# Minibinder variants against TsaE

The target is the tRNA threonylcarbamoyladenosine biosynthesis protein TsaE, from the Bacteroidota/Chlorobiota group.

Target sequence: MTSLRSHSAEETMRFGNTFALSLKRGDVVAFIGELGSGKTHFISGVCAGLGAHGHISSPTFTIINEYPADGFSVVHIDLYRIVSRADFAELGIGEYFNDRSICLIEWGERIIDYLPDEYVKVKLTYGAEDSERLITIDQVLRESKKASGVVA

Starting binder: MTAEELAKLTAKEAVEYAKENDIEGLFIIFGDAEDEDGELIPTSESEVILSENEEIQKKQFLLALLLVRDGIKEGIYIEVELIPKDGKKKKKKR

Structure prediction before any mutation:
């Protein structure tokens, strides 16, 4: 677990920019946090760090926005409006989990069962002060030794 | 180990160092941050609790190195404290 303490939207965006440099083609990042927790600021920084071309905005209505970068695509997915639905396969999101894309998924906790075995979880929460945010970054790797069922 | 020393390592080298020295985590303290008025304050921080999985630990160090390198590039004061396996109290190193 890596935790970051941010004191402003600008600092949250800067952390996103630096985090982007740790990503590789094929990476999937699931963002978790309430409205106003800084997900969009962090993701804006990530897109800038990846060299995404175009005007970057949260795709709350379009659900999926795709931005070209140098040699790959940045796929920004916002599942906010898909709260009561289980038809994620019909949205075609899984087709973006490939080695030509980096996927950034807002409200990603809703599709954990559909995420690849290796993904990054980024959780944003409010801190003690109004401008403060706590950002936790976890590298998730499923299918470890637990798949054997006999050895824990 | 200083921030400058850490910044010179690869993620692989950092994993090897942590293994050899029984390191279970690190703190990165940024010497300044900006408040609403643009005033510098020394409150930004990152805590890393290293995974026992070396592949995950390598990714954790990659991000930590990027944070430190960015801070050095921007000319802000950066302090790194390595946390040994025994969980010794955090100590200031300069």
């Amino acid at each position: 677990m890596t935790s970051l303490r941010s004191h402003s939207a600008e600092e949250t965006m800067r952390f996103g920019n630096t985090f982007a440099l740790s990503l590789k083609r094929g990476d999937v990042v699931a963002f978790i946090g309430e409205l106003g927790s800084g997900k969009t600021h962090f993701i804006s920084g990530v897109c800038a760090g990846l060299g995404a071309h175009g005007h970057i905005s949260s795709p709350t209505f379009t659900i999926i926005n795709e931005y070209p970068a140098d040699g790959f695509s940045v796929v920004h997915i916002d599942l906010y409006r898909i709260v009561s639905r289980a038809d994620f396969a019909e949205l075609g999101i899984g087709e973006y989990f490939n080695d030509r894309s980096i996927c950034l998924i807002e409200w990603g906790e809703r599709i954990i069962d559909y995420l690849p075995d290796e993904y990054v979880k980024v959780k944003l929460t409010y801190g003690a002060e109004d401008s403060e945010r706590l950002i936790t970054i976890d590298q998730v790797l499923r299918e470890s030794k637990k798949a054997s069922g006999v050895v824990a | 180990m200083t921030a400058e020393e850490l910044a010179k390592l690869t993620a692989k080298e950092a994993v090897e160092y942590a293994k050899e020295n029984d390191i279970e985590g690190l703190f990165i303290i940024f010497g300044d941050a900006e408040d609403e008025d643009g005033e510098l304050i020394p409150t930004s921080e990152s805590e890393v609790i290293l995974s026992e999985n070396e592949e995950i630990q390598k990714k954790q160090f990659l991000l930590a190195l990027l944070l430190v390198r960015d801070g050095i590039k921007e000319g802000i004061y950066i302090e790194v404290e390595l946390i040994p396996k025994d969980g010794k109290k955090k100590k200031k190193k300069r």

Every structure and outcome here reflects how a computer model sees the interface, and none comes from a laboratory measurement.

## p.Ser44Asp and p.Ile76Trp

In the starting binder, the first reference, Ser44 hydrogen-bonds to target Glu11 and loop residue Ile76 makes no lasting contact. What's the verdict on this variant?

Prediction: Unfavourable, with much weaker binding. No reliable pose emerges. Asp44 may repel Glu11, though the bulky tryptophan could also contribute.

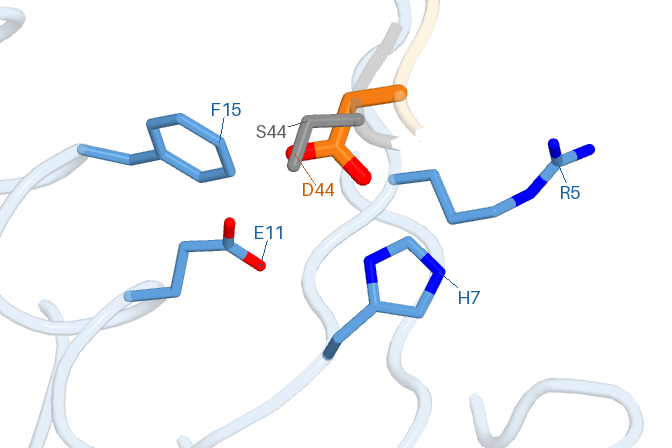
p.Ser44Asp near target Glu11 and Phe15, with the old side chain gray, the new one orange and target residues blue. These views use one predicted model apiece and draw its polar contacts as dashes; the discussion ignores those that don't recur across predictions.

## p.Ile49Ala, p.Glu55Ala and p.Leu66Lys

Binder Ile49 packs against target Met1 and pairs with its backbone, Glu55 grazes Leu141, and Leu66 rests on Leu21 and Ser22. Will this variant bind worse?

Prediction: Yes, far worse. The model cannot place it confidently. Shortening Ile49 and putting a charge beside target Leu21 probably sacrifice hydrophobic packing.

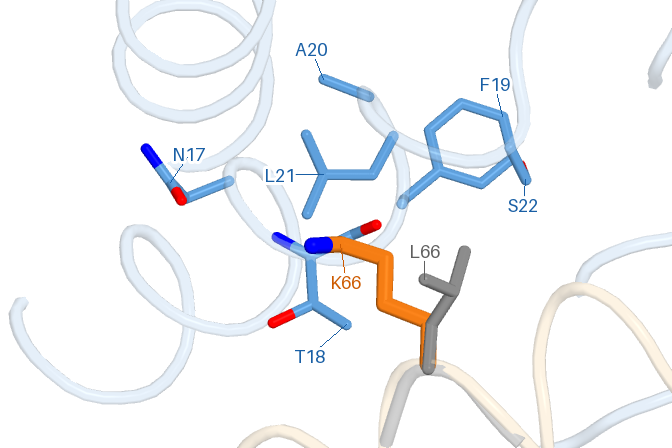
p.Leu66Lys, laid onto the reference pose, near target Leu21 and Ser22.

## p.Ser44Gly, p.Glu45Lys and p.Ile49Thr

These binder strand residues contact target Glu11, Arg5 and Met1 respectively, Glu45 through backbone pairing, packing and a salt bridge. Good idea or bad idea for binding?

Prediction: Bad idea; binding drops. Gly44 loses contact, Lys45 only brushes Arg5, and Thr49 keeps its backbone pairing without the packing. Binder Leu63 gains target Thr2, but the strand seems looser, perhaps partly through repulsion between Lys45 and Arg5.

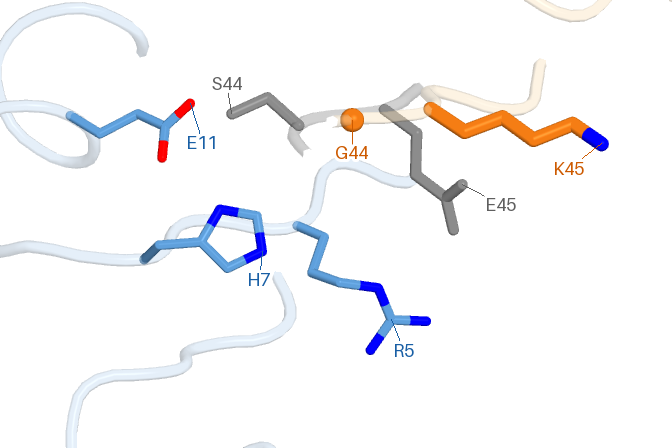
p.Glu45Lys and p.Ser44Gly beside target Arg5, His7 and Glu11.

## p.Thr43Asn, p.Lys59Gln and p.Asp70Arg

Binder Lys59 forms a salt bridge with target Glu118 and lies against Gln139. Thr43 grazes His7, and Asp70 grazes Arg14 and Thr18. How does this variant fare?

Prediction: Unfavourably, with weaker binding. Asn43 hydrogen-bonds to target His7 and Arg70 to Asn17, but neutral Gln59 keeps only Gln139. The pose shifts, breaking contacts with target Glu11, Met1 and Leu4, and the losses apparently outweigh the gains.

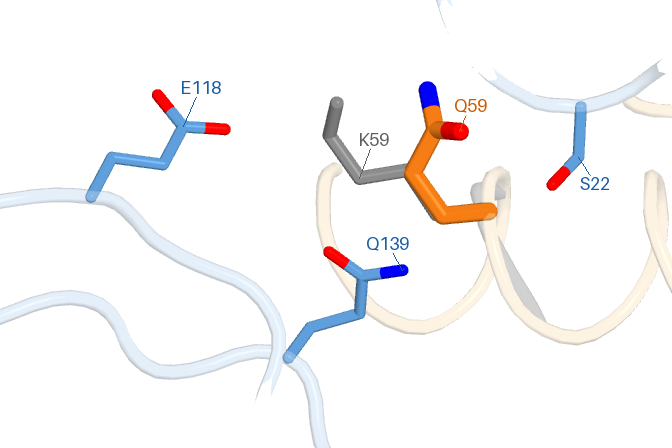
p.Lys59Gln beside target Glu118 and Gln139.

## p.Ile56Pro and p.Leu63Val

On the binder's helix, Ile56 leans on target Gln139 and Leu63 on Phe19. Does this variant bind worse?

Prediction: Yes, much worse, with no dependable pose. Proline may distort the helix, and the shorter valine may not reach Phe19.

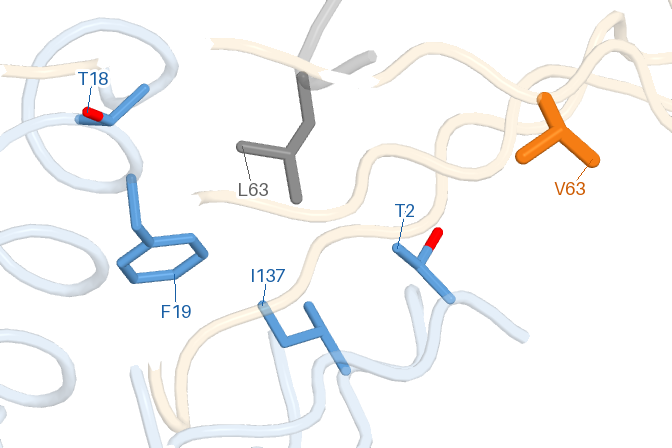
p.Leu63Val, overlaid on the reference pose, near target Phe19 and Ile137.

## p.Ser46Tyr, p.Glu47Asp and p.Leu63Phe

Binder Ser46 and Glu47 hydrogen-bond to target Ser3, while Leu63 meets Phe19. Are these mutations a good idea?

Prediction: A bad idea; binding falls sharply. No convincing complex forms. The aromatic rings may crowd the interface, and aspartate generally suits strands less well than glutamate.

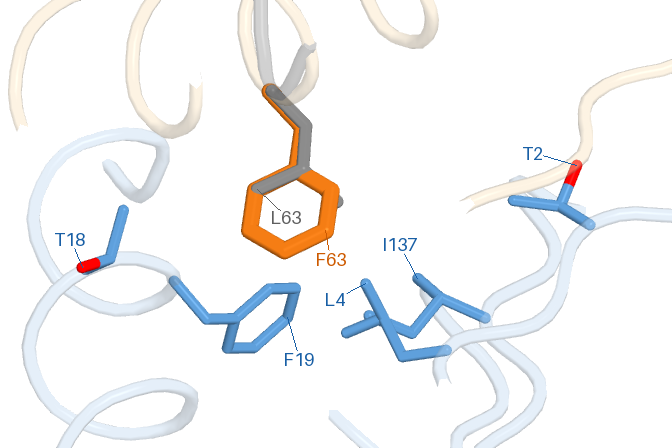
p.Leu63Phe among target Leu4, Phe19 and Ile137.

## p.Glu45Gln, p.Glu55Ile and p.Leu63Lys

Binder Glu45 pairs with target Arg5, Glu55 skims Leu141, and Leu63 sits against Phe19. What's the verdict?

Prediction: Strongly unfavourable for binding, and the pose is uncertain. Burying lysine against Phe19 is a plausible cause, although its effect cannot be separated from the others.

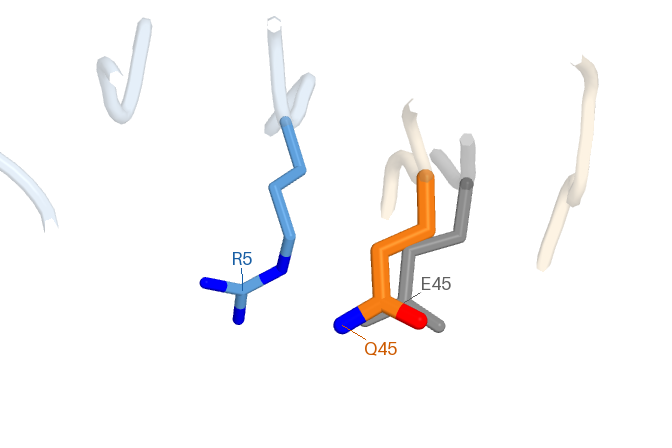
p.Glu45Gln, superimposed on the reference pose, beside target Arg5.

## p.Phe30Leu, p.Thr43Asn and p.Ile56Leu

Binder Phe30 and Thr43 lightly touch target Phe15 and His7 respectively, and Ile56 packs against Gln139. Will binding suffer?

Prediction: Yes, severely. The model finds no trustworthy placement, and the contacts do not explain why such conservative mutations cost so much.

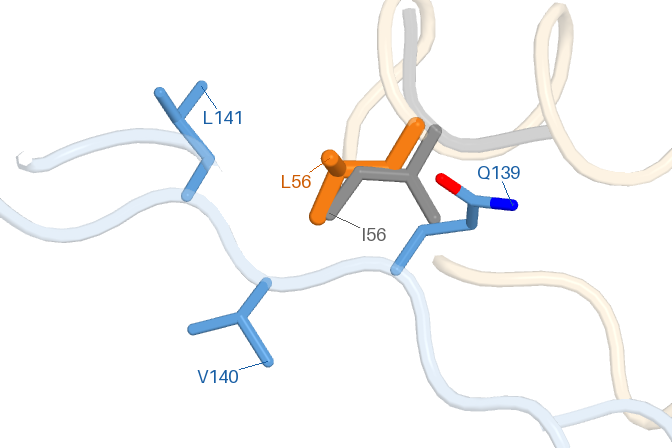
p.Ile56Leu near target Gln139 and Leu141.

## p.Glu45Pro and p.Asp70Glu

Binder Glu45 holds target Arg5 by backbone and side chain, while Asp70 just reaches Arg14 and Thr18. Good idea or bad?

Prediction: Neither, really; binding holds about steady, and the reference stays. Pro45 only grazes Arg5, but the longer Glu70 packs against target Thr18 and Leu21. Binder Ser44 and Ser46 trade their hydrogen bonds to Glu11 and Ser3 for contacts with Leu4 and Arg5. These gains may offset the lost salt bridge.

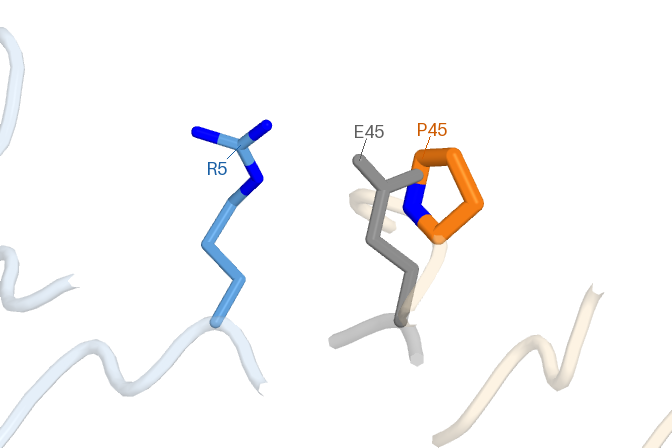
p.Glu45Pro beside target Arg5.

## p.Val48Arg, p.Ile49Val and p.Glu55Leu

Binder Val48 rests on target Thr2, Ile49 pairs with Met1, and Glu55 brushes Leu141. What's the verdict here?

Prediction: Unfavourable, with far weaker binding and no settled pose. A long, charged arginine may fit poorly against Thr2, while valine offers Met1 less surface.

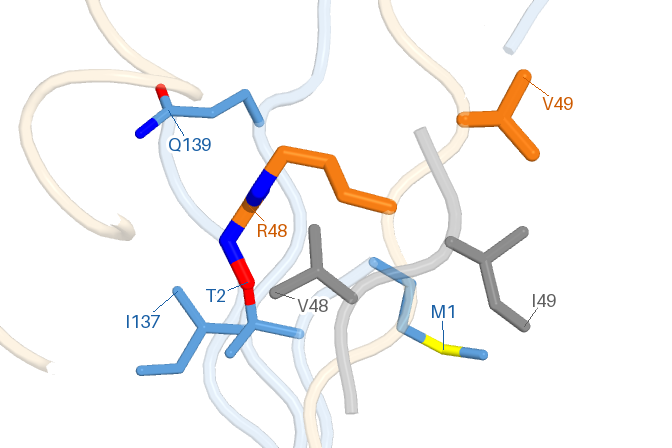
p.Val48Arg and p.Ile49Val near target Met1 and Thr2.

## p.Val48Ala, p.Leu66Ile and p.Leu67Met

Binder Val48 contacts target Thr2, Leu66 covers Leu21 and Ser22, and Leu67 nestles against Leu4, Phe15 and Thr18. Is this variant going to bind worse?

Prediction: Yes, far worse. It cannot be docked with confidence. All the replacements are nonpolar, suggesting that shape matters as well as hydrophobicity.

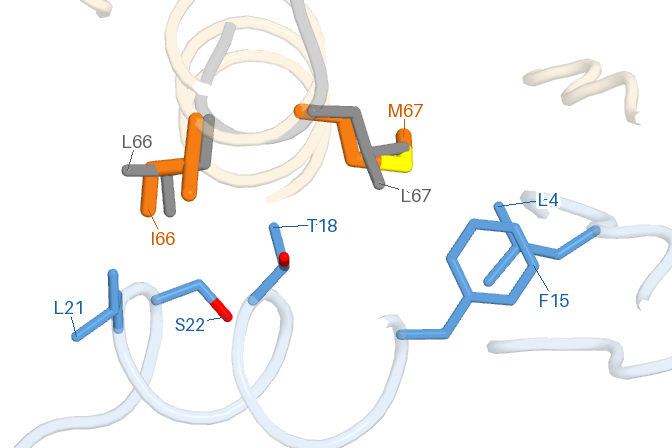
p.Leu66Ile and p.Leu67Met against target Phe15, Thr18 and Leu21.

## p.Phe30Trp, p.Glu47Asp and p.Leu67Arg

Binder Phe30 skims target Phe15, Glu47 pairs with Ser3, and Leu67 packs against Leu4, Phe15 and Thr18. Good idea or bad for binding?

Prediction: Bad idea; binding drops steeply, leaving no credible pose. Arg67 would bring charge into a largely hydrophobic patch, though the other mutations may share responsibility.

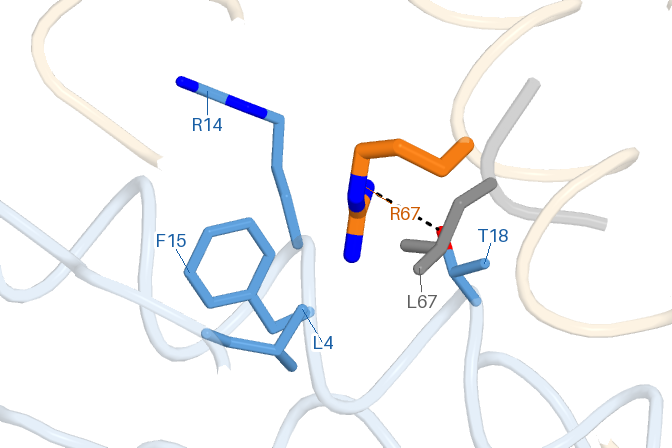
p.Leu67Arg near target Leu4, Arg14 and Phe15.

## p.Ile29Lys and p.Ile76Lys

Neither binder isoleucine, one in a strand and one in a loop, steadily touches the target. What's the verdict on lysines here?

Prediction: Favourable; binding improves, and this variant becomes the reference. Lys29 makes no steady contact, and Lys76 sits near the like-charged target Arg14. Binder Phe30 now packs against Phe15, and Ser44 hydrogen-bonds to Arg5's backbone. The lysines' own contacts do not explain the gain, so it may be indirect.

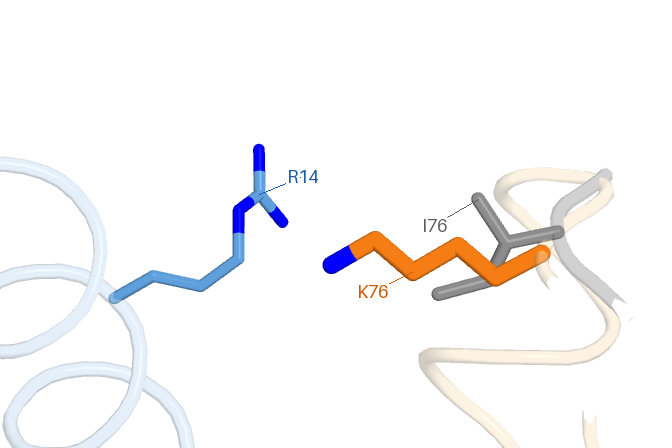
p.Ile76Lys near target Arg14.

## p.Ser46Ala, p.Glu47Thr and p.Glu74Arg

Binder Ser46 and Glu47 hydrogen-bond to target Ser3's backbone, and Glu74 grazes Arg14. Will this variant bind worse than the new reference?

Prediction: No, better, and it becomes the reference. Thr47, a good strand former, keeps the backbone pairing, while Ala46 brushes target Ser3 and Leu4. Yet Arg74 approaches the like-charged Arg14, binder Asp70 loses a salt bridge to it, and Leu67 leaves Leu4. The contacts leave the improvement unexplained.

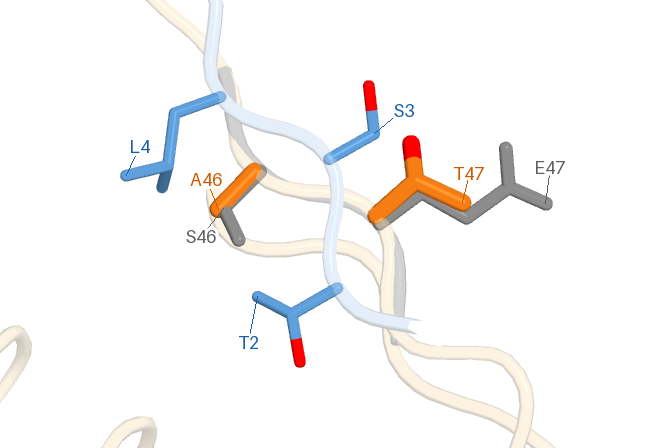
p.Glu47Thr and p.Ser46Ala alongside target Thr2, Ser3 and Leu4.

## p.Ser44Ala, p.Thr47Glu and p.Ala64Met

Binder Ser44 hydrogen-bonds to target Glu11, Thr47 pairs with Ser3, and Ala64 has no lasting contact. Good idea or bad?

Prediction: Good idea; affinity rises, making this the reference. Ala44 packs against target Glu11 and Phe15, the restored Glu47 keeps its pairing, and Met64 brushes Thr2 and Leu4. Binder Thr43 now pairs backbones with His7, Glu45 hydrogen-bonds to His7, and Arg74 forms a salt bridge with Glu11, although Leu63 leaves Ile137. A small nonpolar residue at 44 may help the strand seat, but no mutation is tested alone.

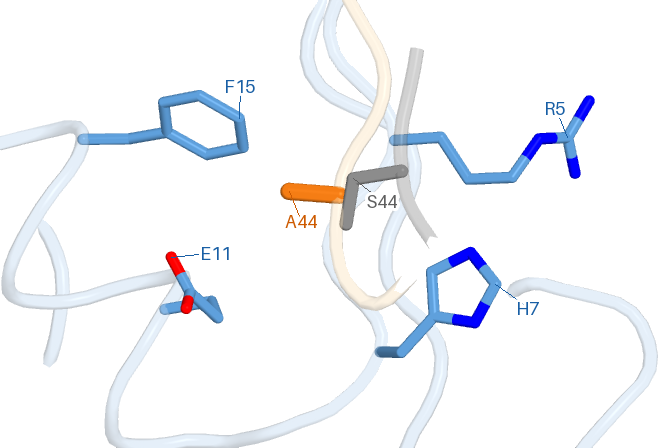
p.Ser44Ala near target His7, Glu11 and Phe15.

## p.Ala44Ser, p.Ala46Gly and p.Leu63Phe

Binder Ala44 rests on target Glu11 and Phe15, Ala46 skims Ser3 and Leu4, and Leu63 meets Phe19. What's the verdict?

Prediction: Unfavourable, with much weaker binding. Ser44 hydrogen-bonds to target Arg5, His7 and Glu11, Gly46 still skims its neighbours, and Phe63 spreads across Thr2, Leu4, Thr18, Phe19 and Ile137. However, the backbone pairing with His7, Glu45's bond to it and Arg74's salt bridge disappear. The larger ring or flexible glycine may unseat the strand, despite the added packing.

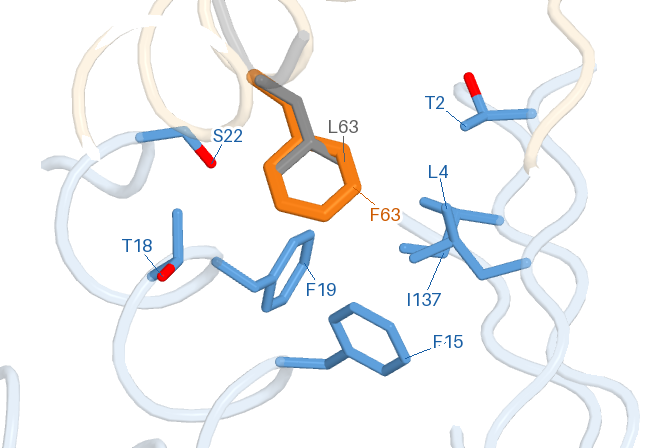
p.Leu63Phe among target Leu4, Thr18, Phe19 and Ile137.

## The final design

The best design carries p.Ile29Lys, p.Ser44Ala, p.Ser46Ala, p.Ala64Met, p.Glu74Arg and p.Ile76Lys, and is predicted to bind far better than the start.

Final binder: MTAEELAKLTAKEAVEYAKENDIEGLFIKFGDAEDEDGELIPTAEAEVILSENEEIQKKQFLLMLLLVRDGIKRGKYIEVELIPKDGKKKKKKR

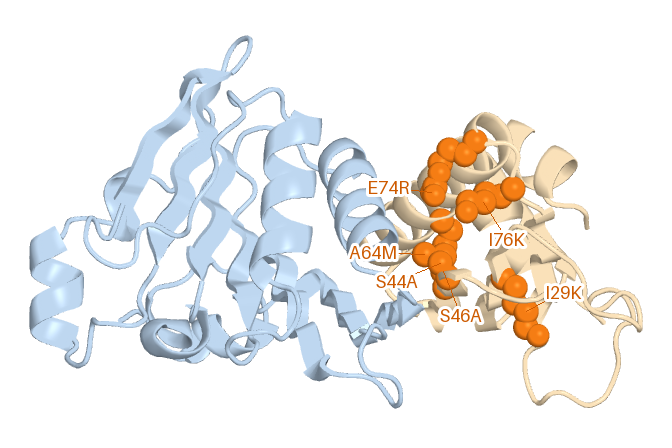
The final complex, with the target pale blue, the binder pale orange and mutated side chains as orange spheres.

## What does TsaE want from a binder?

The predictions favor a strand whose positions 43, 45, 47 and 49 pair backbones with target His7, Arg5, Ser3 and Met1. They favor alanine at binder positions 44 and 46, with Val48 and Ile49 retained. Glutamate at 45 complements target Arg5 but appears replaceable, and 47 accepts glutamate or threonine.

On the binder's helix, they favor keeping Ile56 against target Gln139, and leucines at 62, 63, 66 and 67 over Phe15, Thr18, Phe19, Leu21 and Ser22. Charge suits the edges, where binder Lys59 meets target Glu118, Asp70 meets Arg14, and Arg74 and Lys76 meet Glu11.

They disfavor charging or reshaping the leucine patch, shrinking Ile49, and placing aspartate at 44 or 47. Every variant replacing Leu63 fares far worse. Because the mutations come in groups, each individual preference remains an inference.